Q: What is the target?

A: UPF0235 protein KJ975_01490 from a Myxococcota bacterium, or possibly one domain of it. All structures and binding outcomes here are computed predictions, not assay results.

Q: Here is its sequence: MWYAATEGSLTLEIKVFPKSPHSRLGPVDGGRLQVRIHAAPEDGAANAAVVALLARAFGVHQRAVTILLGQTSRMKSVRITGSSVDPAFFEEGFIDVKSK

And the starting nanobody, numbered sequentially along its chain: QVQLVESGGGLVQAGGSLKVSCAASGRTTSLIVMAWFRQAPGKEREFVSGILFQELSLYADSVKGRFTISRDNTKNTVSLQMDSLKPEDTAVYYCAATDPFIKRWSLASKYQYWGQGTQVTVSS

Backbone model:
């Protein structure tokens, strides 16, 4: 299971693919949601992009998204609070994220 | 409490383009997911595309790269731009929406609200 739900909170297991040409979420592979971001893997930039992307996907403010583990790893555990989005939405394949 | 009305269907030649639209009225501010399904005669209704909020979209493999879903919450509309149309795209296209939390985009039984459908016919 790539996520765990408690009242008002989700903990996600993700794998980050930096330097991707498009922002995408999914599929789930190896027990982790694949998260593709344009940002380089360098400190802070990738993490900020992950937080921003997940906040948009789950309809919450960025402050509701916290990287719990893996700050310097492509494999991260992330907490999201206050979302009504079912994580199962991201299991059916690639979810394209509208570029800005 | 929500009504969905599709428009824009018609007859088009293969390789052509068509845009279908769905207008939502009533209590629309809580709609989380909006989607297009289609059904050809003698076939089961199938998922075409869905949109979460205005930014996240999913497409069936058969339409990926040819169809584009968009949503305008200020006009309460969802649209499907269909390019490079093929005869196998011929179907009645249904707009669907839901305000409850759902687990899968592709499951028609999870959508609370449905339009009447609009016919799209692609001739060869």
């Amino acid at each position: 299971m790539w996520y765990a739900a408690t009242e008002g909170s989700l903990t996600l297991e993700i794998k980050v693919f930096p330097k991707s040409p498009h922002s995408r979420l999914g599929p789930v592979d190896g027990g982790r949601l694949q998260v593709r971001i344009h940002a380089a893997p360098e400190d802070g930039a990738a993490n900020a992009a992950v937080v921003a992307l997940l906040a948009r996907a789950f309809g919450v403010h960025q402050r509701a998204v916290t990287i719990l583990l893996g700050q310097t790893s492509r494999m991260k555990s992330v907490r999201i609070t206050g979302s009504s989005v079912d994580p199962a939405f991201f299991e059916e394949g690639f979810i394209d994220v509208k570029s800005k | 409490q929500v009504q969905l009305v599709e428009s824009g269907g018609g007859l088009v030649q293969a390789g052509g383009s068509l845009k279908v639209s769905c207008a939502a009225s009533g209590r629309t501010t809580s709609l989380i997911v909006m989607a297009w399904f289609r059904q050809a005669p003698g076939k089961e209704r199938e998922f075409v595309s869905g949109i979460l909020f205005q930014e996240l979209s999913l497409y069936a493999d058969s339409v990926k790269g040819r169809f584009t879903i968009s949503r305008d919450n200020t006009k309460n509309t969802v649209s499907l731009q269909m390019d490079s149309l093929k005869p196998e795209d011929t179907a009645v296209y249904y707009c669907a929406a839901t305000d409850p939390f759902i687990k899968r985009w592709s499951l028609a039984s999870k959508y609370q609200y449905w339009g009447q459908g609009t016919q799209v016919t692609v001739s060869s």

Where is the site?

A: It spans helix and loop at target residues 56–59 and 84–97, mixing hydrophobic and acidic side chains. The starting nanobody has no reliable modelled pose.

Q: Take L58F in the binder's CDR2, with F101W and I102L in CDR3; the old residues have no dependable contacts. Good idea or bad?

A: Good: predicted binding rises greatly, making this our incumbent, the best design so far. Phe58 rests on target Phe89 and Ile95, Trp101 on target Ser84 and Asp86, and Leu102 on Phe89. Larger aromatics plausibly cover the hydrophobic surface better, though no single mutation can be credited.

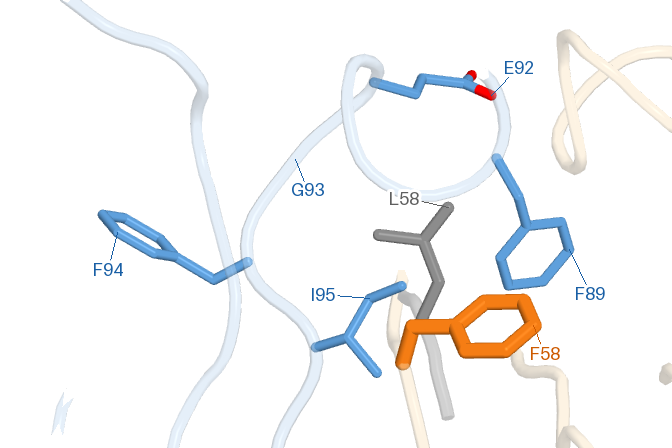
L58F near target Phe89 and Ile95, with the old side chain gray, the new orange and target residues blue. Throughout, dashed lines are the polar contacts of just the one model drawn; only those that persist from model to model count as bonds in the text.

Q: Next come L52T, T98S and K103R. Binder Leu52 touches target Phe89 and Phe90, Thr98 nothing consistently, and Lys103 target Asp86 and Ala88. Does this mutant exceed, match or trail the incumbent?

A: It exceeds it in predicted binding, so all three carry forward. Thr52 keeps Phe89, Arg103 keeps Ala88, and Ser98 makes no lasting contact. Binder Trp101 gains Phe89, while binder Val33 loses it and binder Phe53 leaves target Phe58 and Gly59. The smaller residue 52 may allow repacking, but the effects are inseparable.

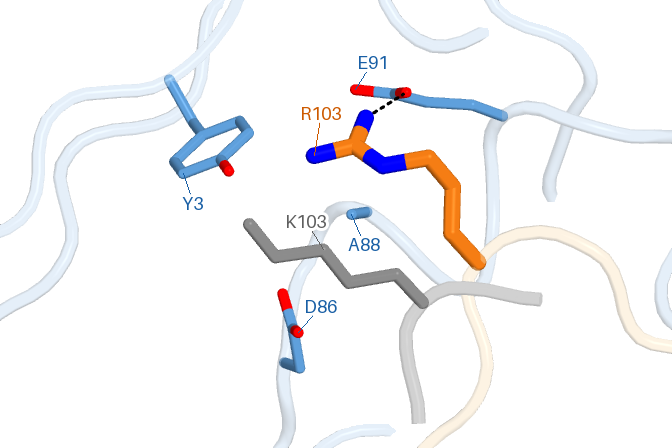
K103R beside target Asp86, Ala88 and Glu91.

Q: Binder Tyr59 grazes target Asp96. Would you keep Y59P or drop it?

A: Drop it; predicted binding suffers. Pro59 still grazes Asp96, but binder Lys64 now approaches target Arg24, another positive charge. That repulsion, or proline's constrained backbone, may be responsible.

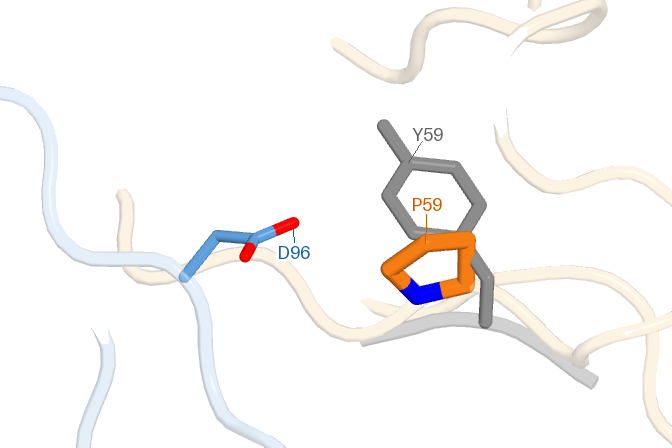
Y59P near target Asp96.

Q: Binder Trp101 lies against target Val85, Asp86 and Phe89. Does W101F improve or worsen binding?

A: It worsens it, in the prediction. Phe101 holds Val85 and Phe89 but cedes Asp86 to binder Arg103. Tryptophan's broader ring, with its hydrogen-bonding NH, probably suits this partly polar spot better.

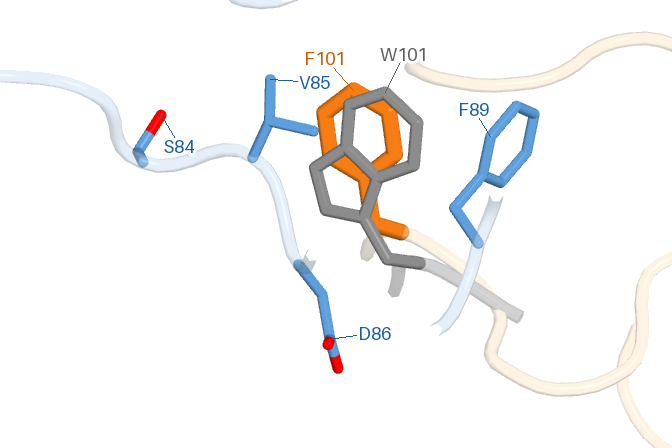
W101F against target Val85, Asp86 and Phe89.

Q: Thr29, in the binder's CDR1, has no persistent target contact. Is T29S a help, a hindrance or neither?

A: Neither; predicted binding is about level, and the incumbent stays. Ser29 also makes no lasting contact, so the missing methyl probably matters little.

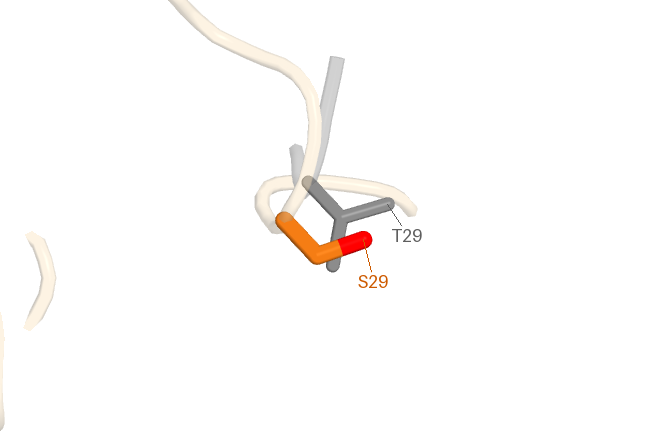
T29S, with no target residue close enough to draw.

Q: Binder Ser106 hydrogen-bonds to target Glu92 through both backbone and side chain. Is S106Y a good idea?

A: No; predicted binding drops. Tyr106 leans on Glu92 and hydrogen-bonds to it, but the backbone bond disappears, as do neighbouring Trp105's backbone bond and packing with Glu92. The bulky ring likely displaces the loop.

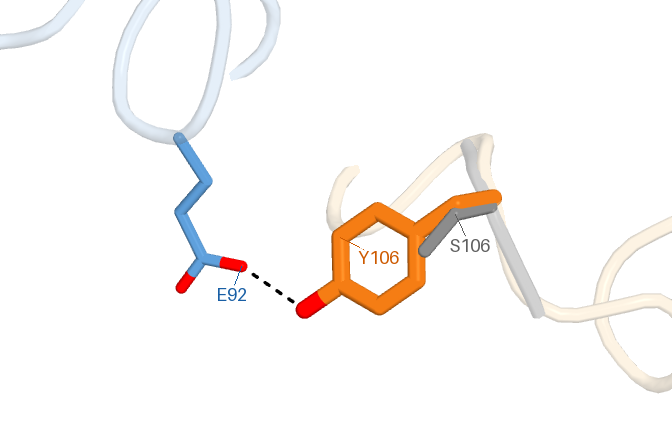
S106Y beside target Glu92.

Q: Consider S57N, R104K and S106T. Binder Ser57 bonds backbone to backbone with target Asp96, Arg104 skims target Glu92, and Ser106 bonds to Glu92. How does this compare with the incumbent?

A: It falls far short in predicted binding, with no credible pose. Two hydrogen-bonding positions change together, so either could be responsible, and Lys104 cannot be excluded.

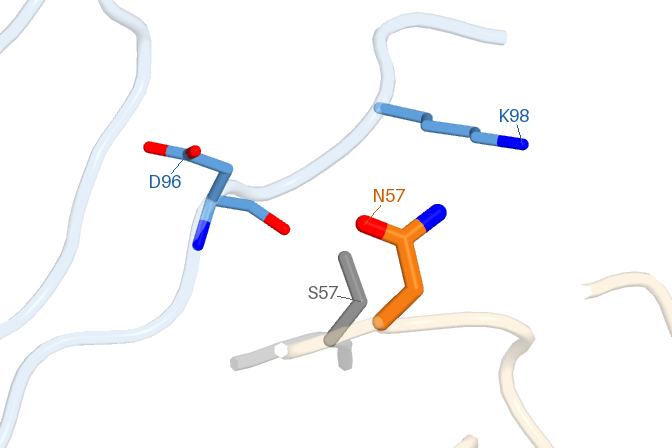
S57N near target Asp96 and Lys98.

Q: What about R104F, replacing the binder arginine that skims target Glu92? Keep or drop?

A: Either way, predicted binding hardly shifts, so Arg104 stays. Phe104 also just skims Glu92, suggesting the positive charge contributes little.

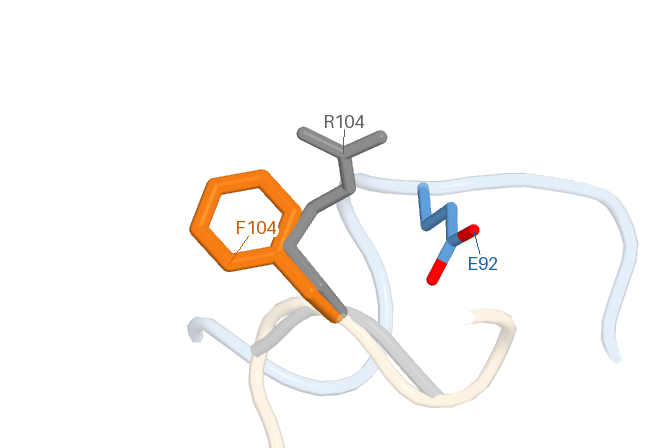
R104F near target Glu92.

Q: Does S57T, at the binder's backbone bond to target Asp96, improve or worsen things?

A: It improves predicted binding and joins the incumbent. Thr57 makes the same bond, so contacts don't explain the gain. Its branched side chain may favor an extended backbone suited to that pairing.

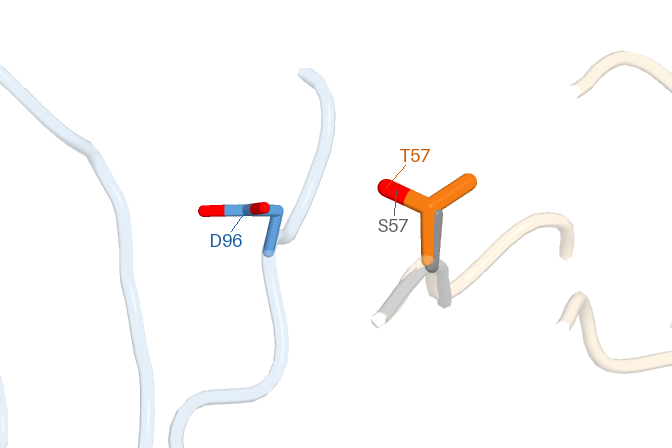
S57T beside target Asp96.

Q: Now Q54R, L56I and Y59T. Binder Gln54 brushes target residues 56–59 and Val85; Leu56 nestles against target Ala57, Phe90, Ile95 and Val97; Tyr59 grazes Asp96. Your verdict?

A: A large predicted hindrance, leaving no trustworthy pose. Isoleucine branches nearer the backbone and may fit Leu56's hydrophobic niche poorly, while Arg54 might repel target Arg56. Neither effect is isolated.

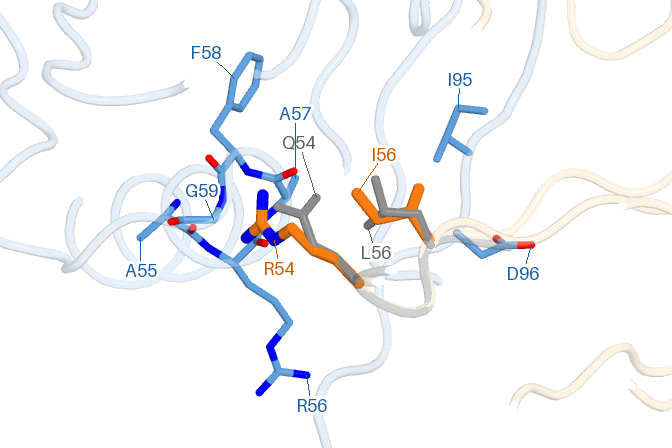
L56I and Q54R laid onto the earlier design's pose, near target Arg56, Ala57 and Ile95.

Q: Try Q54F and L56I at those same binder positions, plus W105E. Binder Trp105 covers target Phe89, Glu92, Gly93 and Ile95, hydrogen-bonding to Phe89's backbone and to Glu92. Good idea or bad?

A: Bad; predicted binding plunges and no pose is dependable. Replacing a large aromatic with a negative charge beside Glu92 looks costly, though the other mutations may contribute.

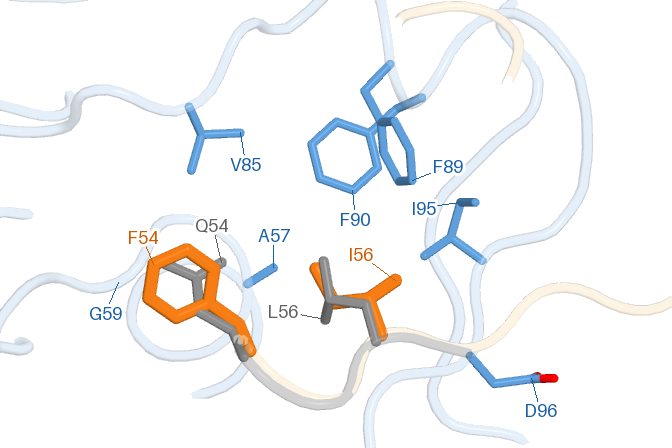
Q54F and L56I laid onto the earlier design's pose, near target Ala57, Val85 and Phe90.

Q: Does combining L56I, T57G and S106T match the incumbent? These alter the binder's hydrophobic leucine contact and its bonds to target Asp96 and Glu92.

A: It falls far below in predicted binding, again without a settled pose. Glycine may loosen the backbone pairing. Ile56 recurs in these losses, but never alone, so its role remains uncertain.

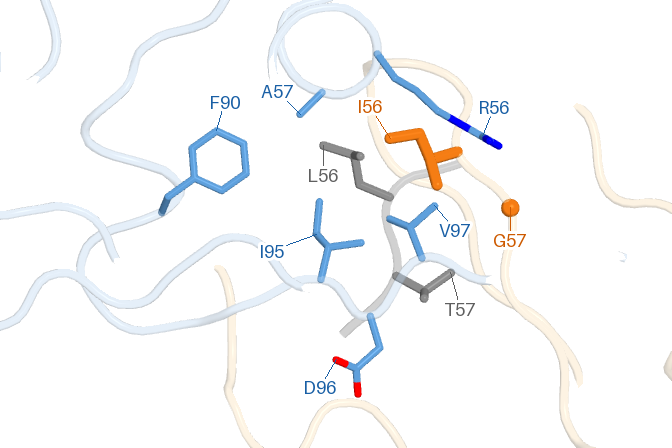
L56I and T57G near target Phe90, Ile95, Asp96 and Val97.

Q: Would you keep Q54M, W101F and R104L? Binder Gln54 and Arg104 touch the target lightly, while Trp101 covers its Val85, Asp86 and Phe89.

A: Drop them; predicted binding suffers heavily. Met54 settles against Val85, Leu104 skims Glu92, and Phe101 loses Asp86. W101F is unfavorable alone and probably explains part of this.

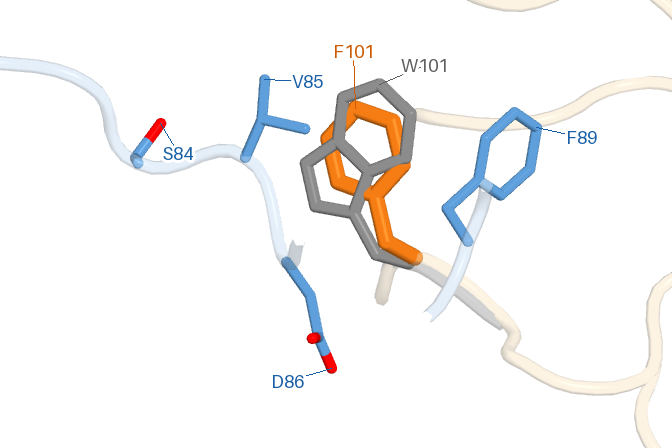
W101F near target Ser84, Val85, Asp86 and Phe89.

Q: Back to binder Tyr59, grazing target Asp96: does Y59N improve or worsen binding?

A: Neither; the prediction looks neutral, and Tyr59 remains. Asn59 grazes Asp96 too. The ring seems dispensable, suggesting proline's trouble comes from its backbone.

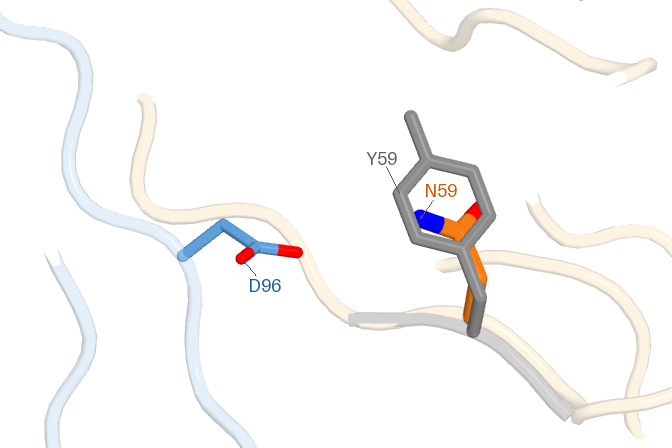
Y59N near target Asp96.

Q: Binder Thr52 sits against target Phe89. Is T52Y a help or a hindrance?

A: A major hindrance, as modelled. Tyr52 touches target Val85 and Phe89 and bonds to Ala57's backbone. Binder Glu55 gains a backbone bond to target Lys98, and binder Arg103 a salt bridge to Asp86. But binder Leu56 loses target Phe90, so the ring may wedge the surfaces out of fit despite the added contacts.

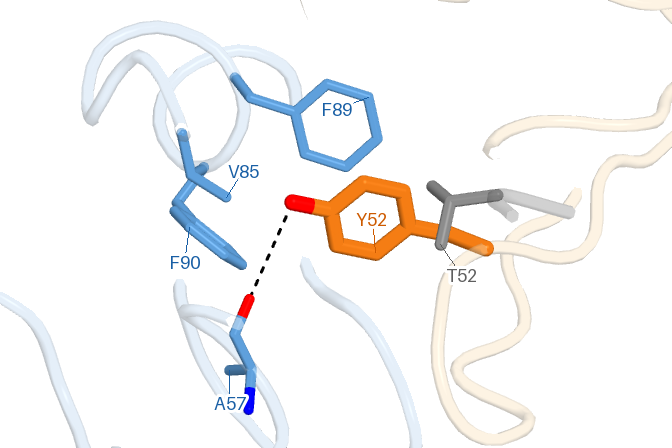
T52Y among target Ala57, Val85, Phe89 and Phe90.

Q: Take Q54I, T57I and S106N, changing the binder's lightly touching glutamine and its partners for target Asp96 and Glu92. Good idea or bad?

A: Bad; predicted binding falls steeply, with no convincing pose. Larger residues at 57 and 106 may disturb their hydrogen bonds, but blame cannot be assigned.

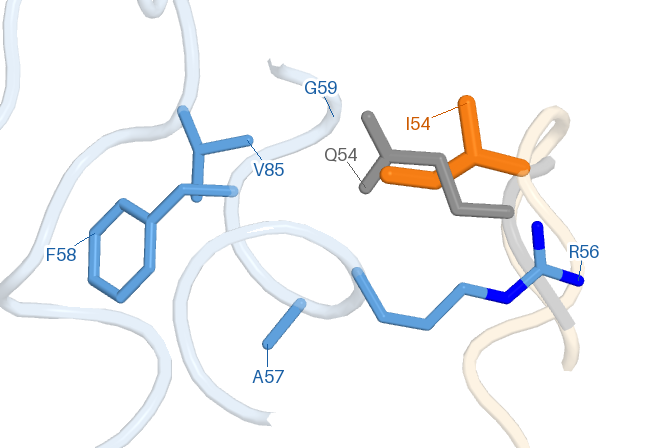
Q54I near target Arg56, Ala57, Phe58, Gly59 and Val85.

Q: Val33, in the binder's CDR1, only just reaches target Phe89. Does V33I exceed, match or trail the incumbent?

A: It exceeds it in predicted binding and carries forward. Ile33 sits properly against Phe89, its extra carbon probably closing a small gap.

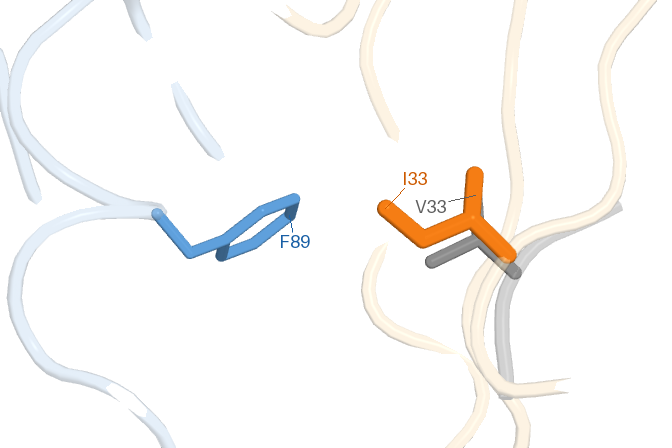
V33I beside target Phe89.

Q: Keep or drop T52M, again replacing the binder threonine against target Phe89?

A: Drop it; predicted binding suffers greatly. Met52 reaches target Val85, Phe89 and Phe90, but the pose moves. Binder Phe53 gains target Phe58, Gly59 and Val85, while binder Trp101 loses Phe89. As with tyrosine, extra bulk seems to disrupt neighbouring packing.

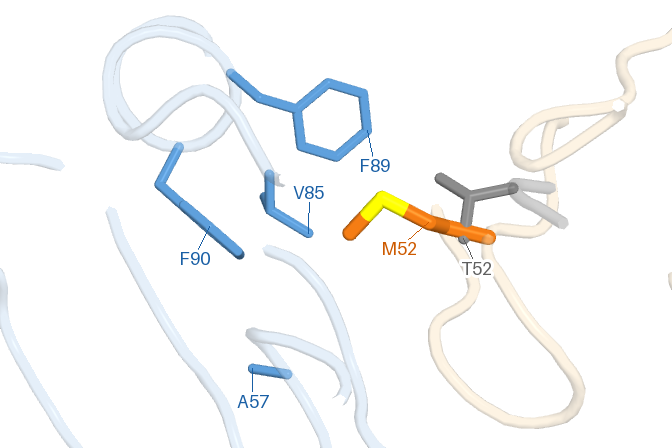
T52M among target Ala57, Val85, Phe89 and Phe90.

Q: Binder Gln54 brushes target residues 56–59 and Val85. Does Q54S improve or worsen binding?

A: Neither, by prediction, so Gln54 stays. Ser54 makes no lasting contact, suggesting those light touches add little.

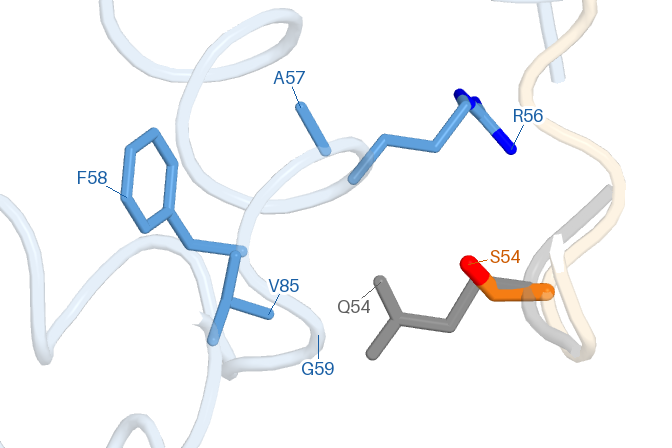
Q54S near target Arg56, Ala57, Phe58, Gly59 and Val85.

Q: Which design is best overall?

A: The incumbent carrying V33I, L52T, S57T, L58F, T98S, F101W, I102L and K103R. Its modelled interface is confident, and its predicted binding far exceeds the start's.

Its sequence is: QVQLVESGGGLVQAGGSLKVSCAASGRTTSLIIMAWFRQAPGKEREFVSGITFQELTFYADSVKGRFTISRDNTKNTVSLQMDSLKPEDTAVYYCAASDPWLRRWSLASKYQYWGQGTQVTVSS

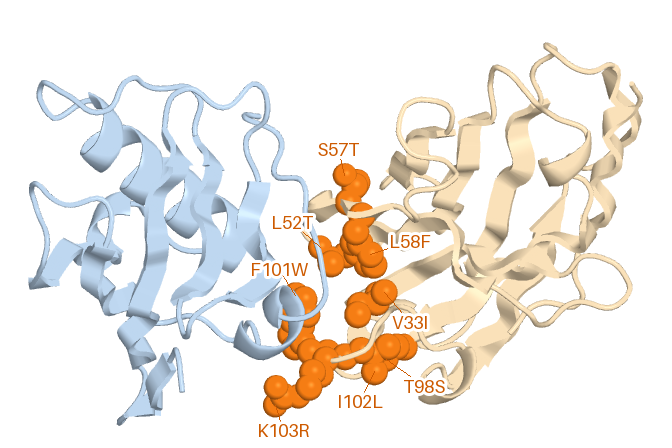
The final complex, target pale blue and binder pale orange, with side chains differing from the start as orange spheres.

Q: What does this target want from a binder?

A: The predictions favor surrounding target Phe89 with binder Ile33, a small Thr52, and aromatic Phe58, Trp101 and Trp105. Binder Leu56 fills the neighbouring patch of Ala57, Phe90, Ile95 and Val97, although it, Phe58 and Trp105 are never varied alone.

Around that core, they favor binder Thr57 pairing with target Asp96's backbone and a small Ser106 bonding to target Glu92. In the final model, binder Trp101 also bonds to target Ser84's backbone, and Arg103 forms a salt bridge with target Glu91.

Binder positions 29, 54, 59 and 104 tolerate some substitutions. The predictions disfavor bulk at 52 or 106, proline at 59 and shrinking Trp101, and give reason for caution with isoleucine at 56.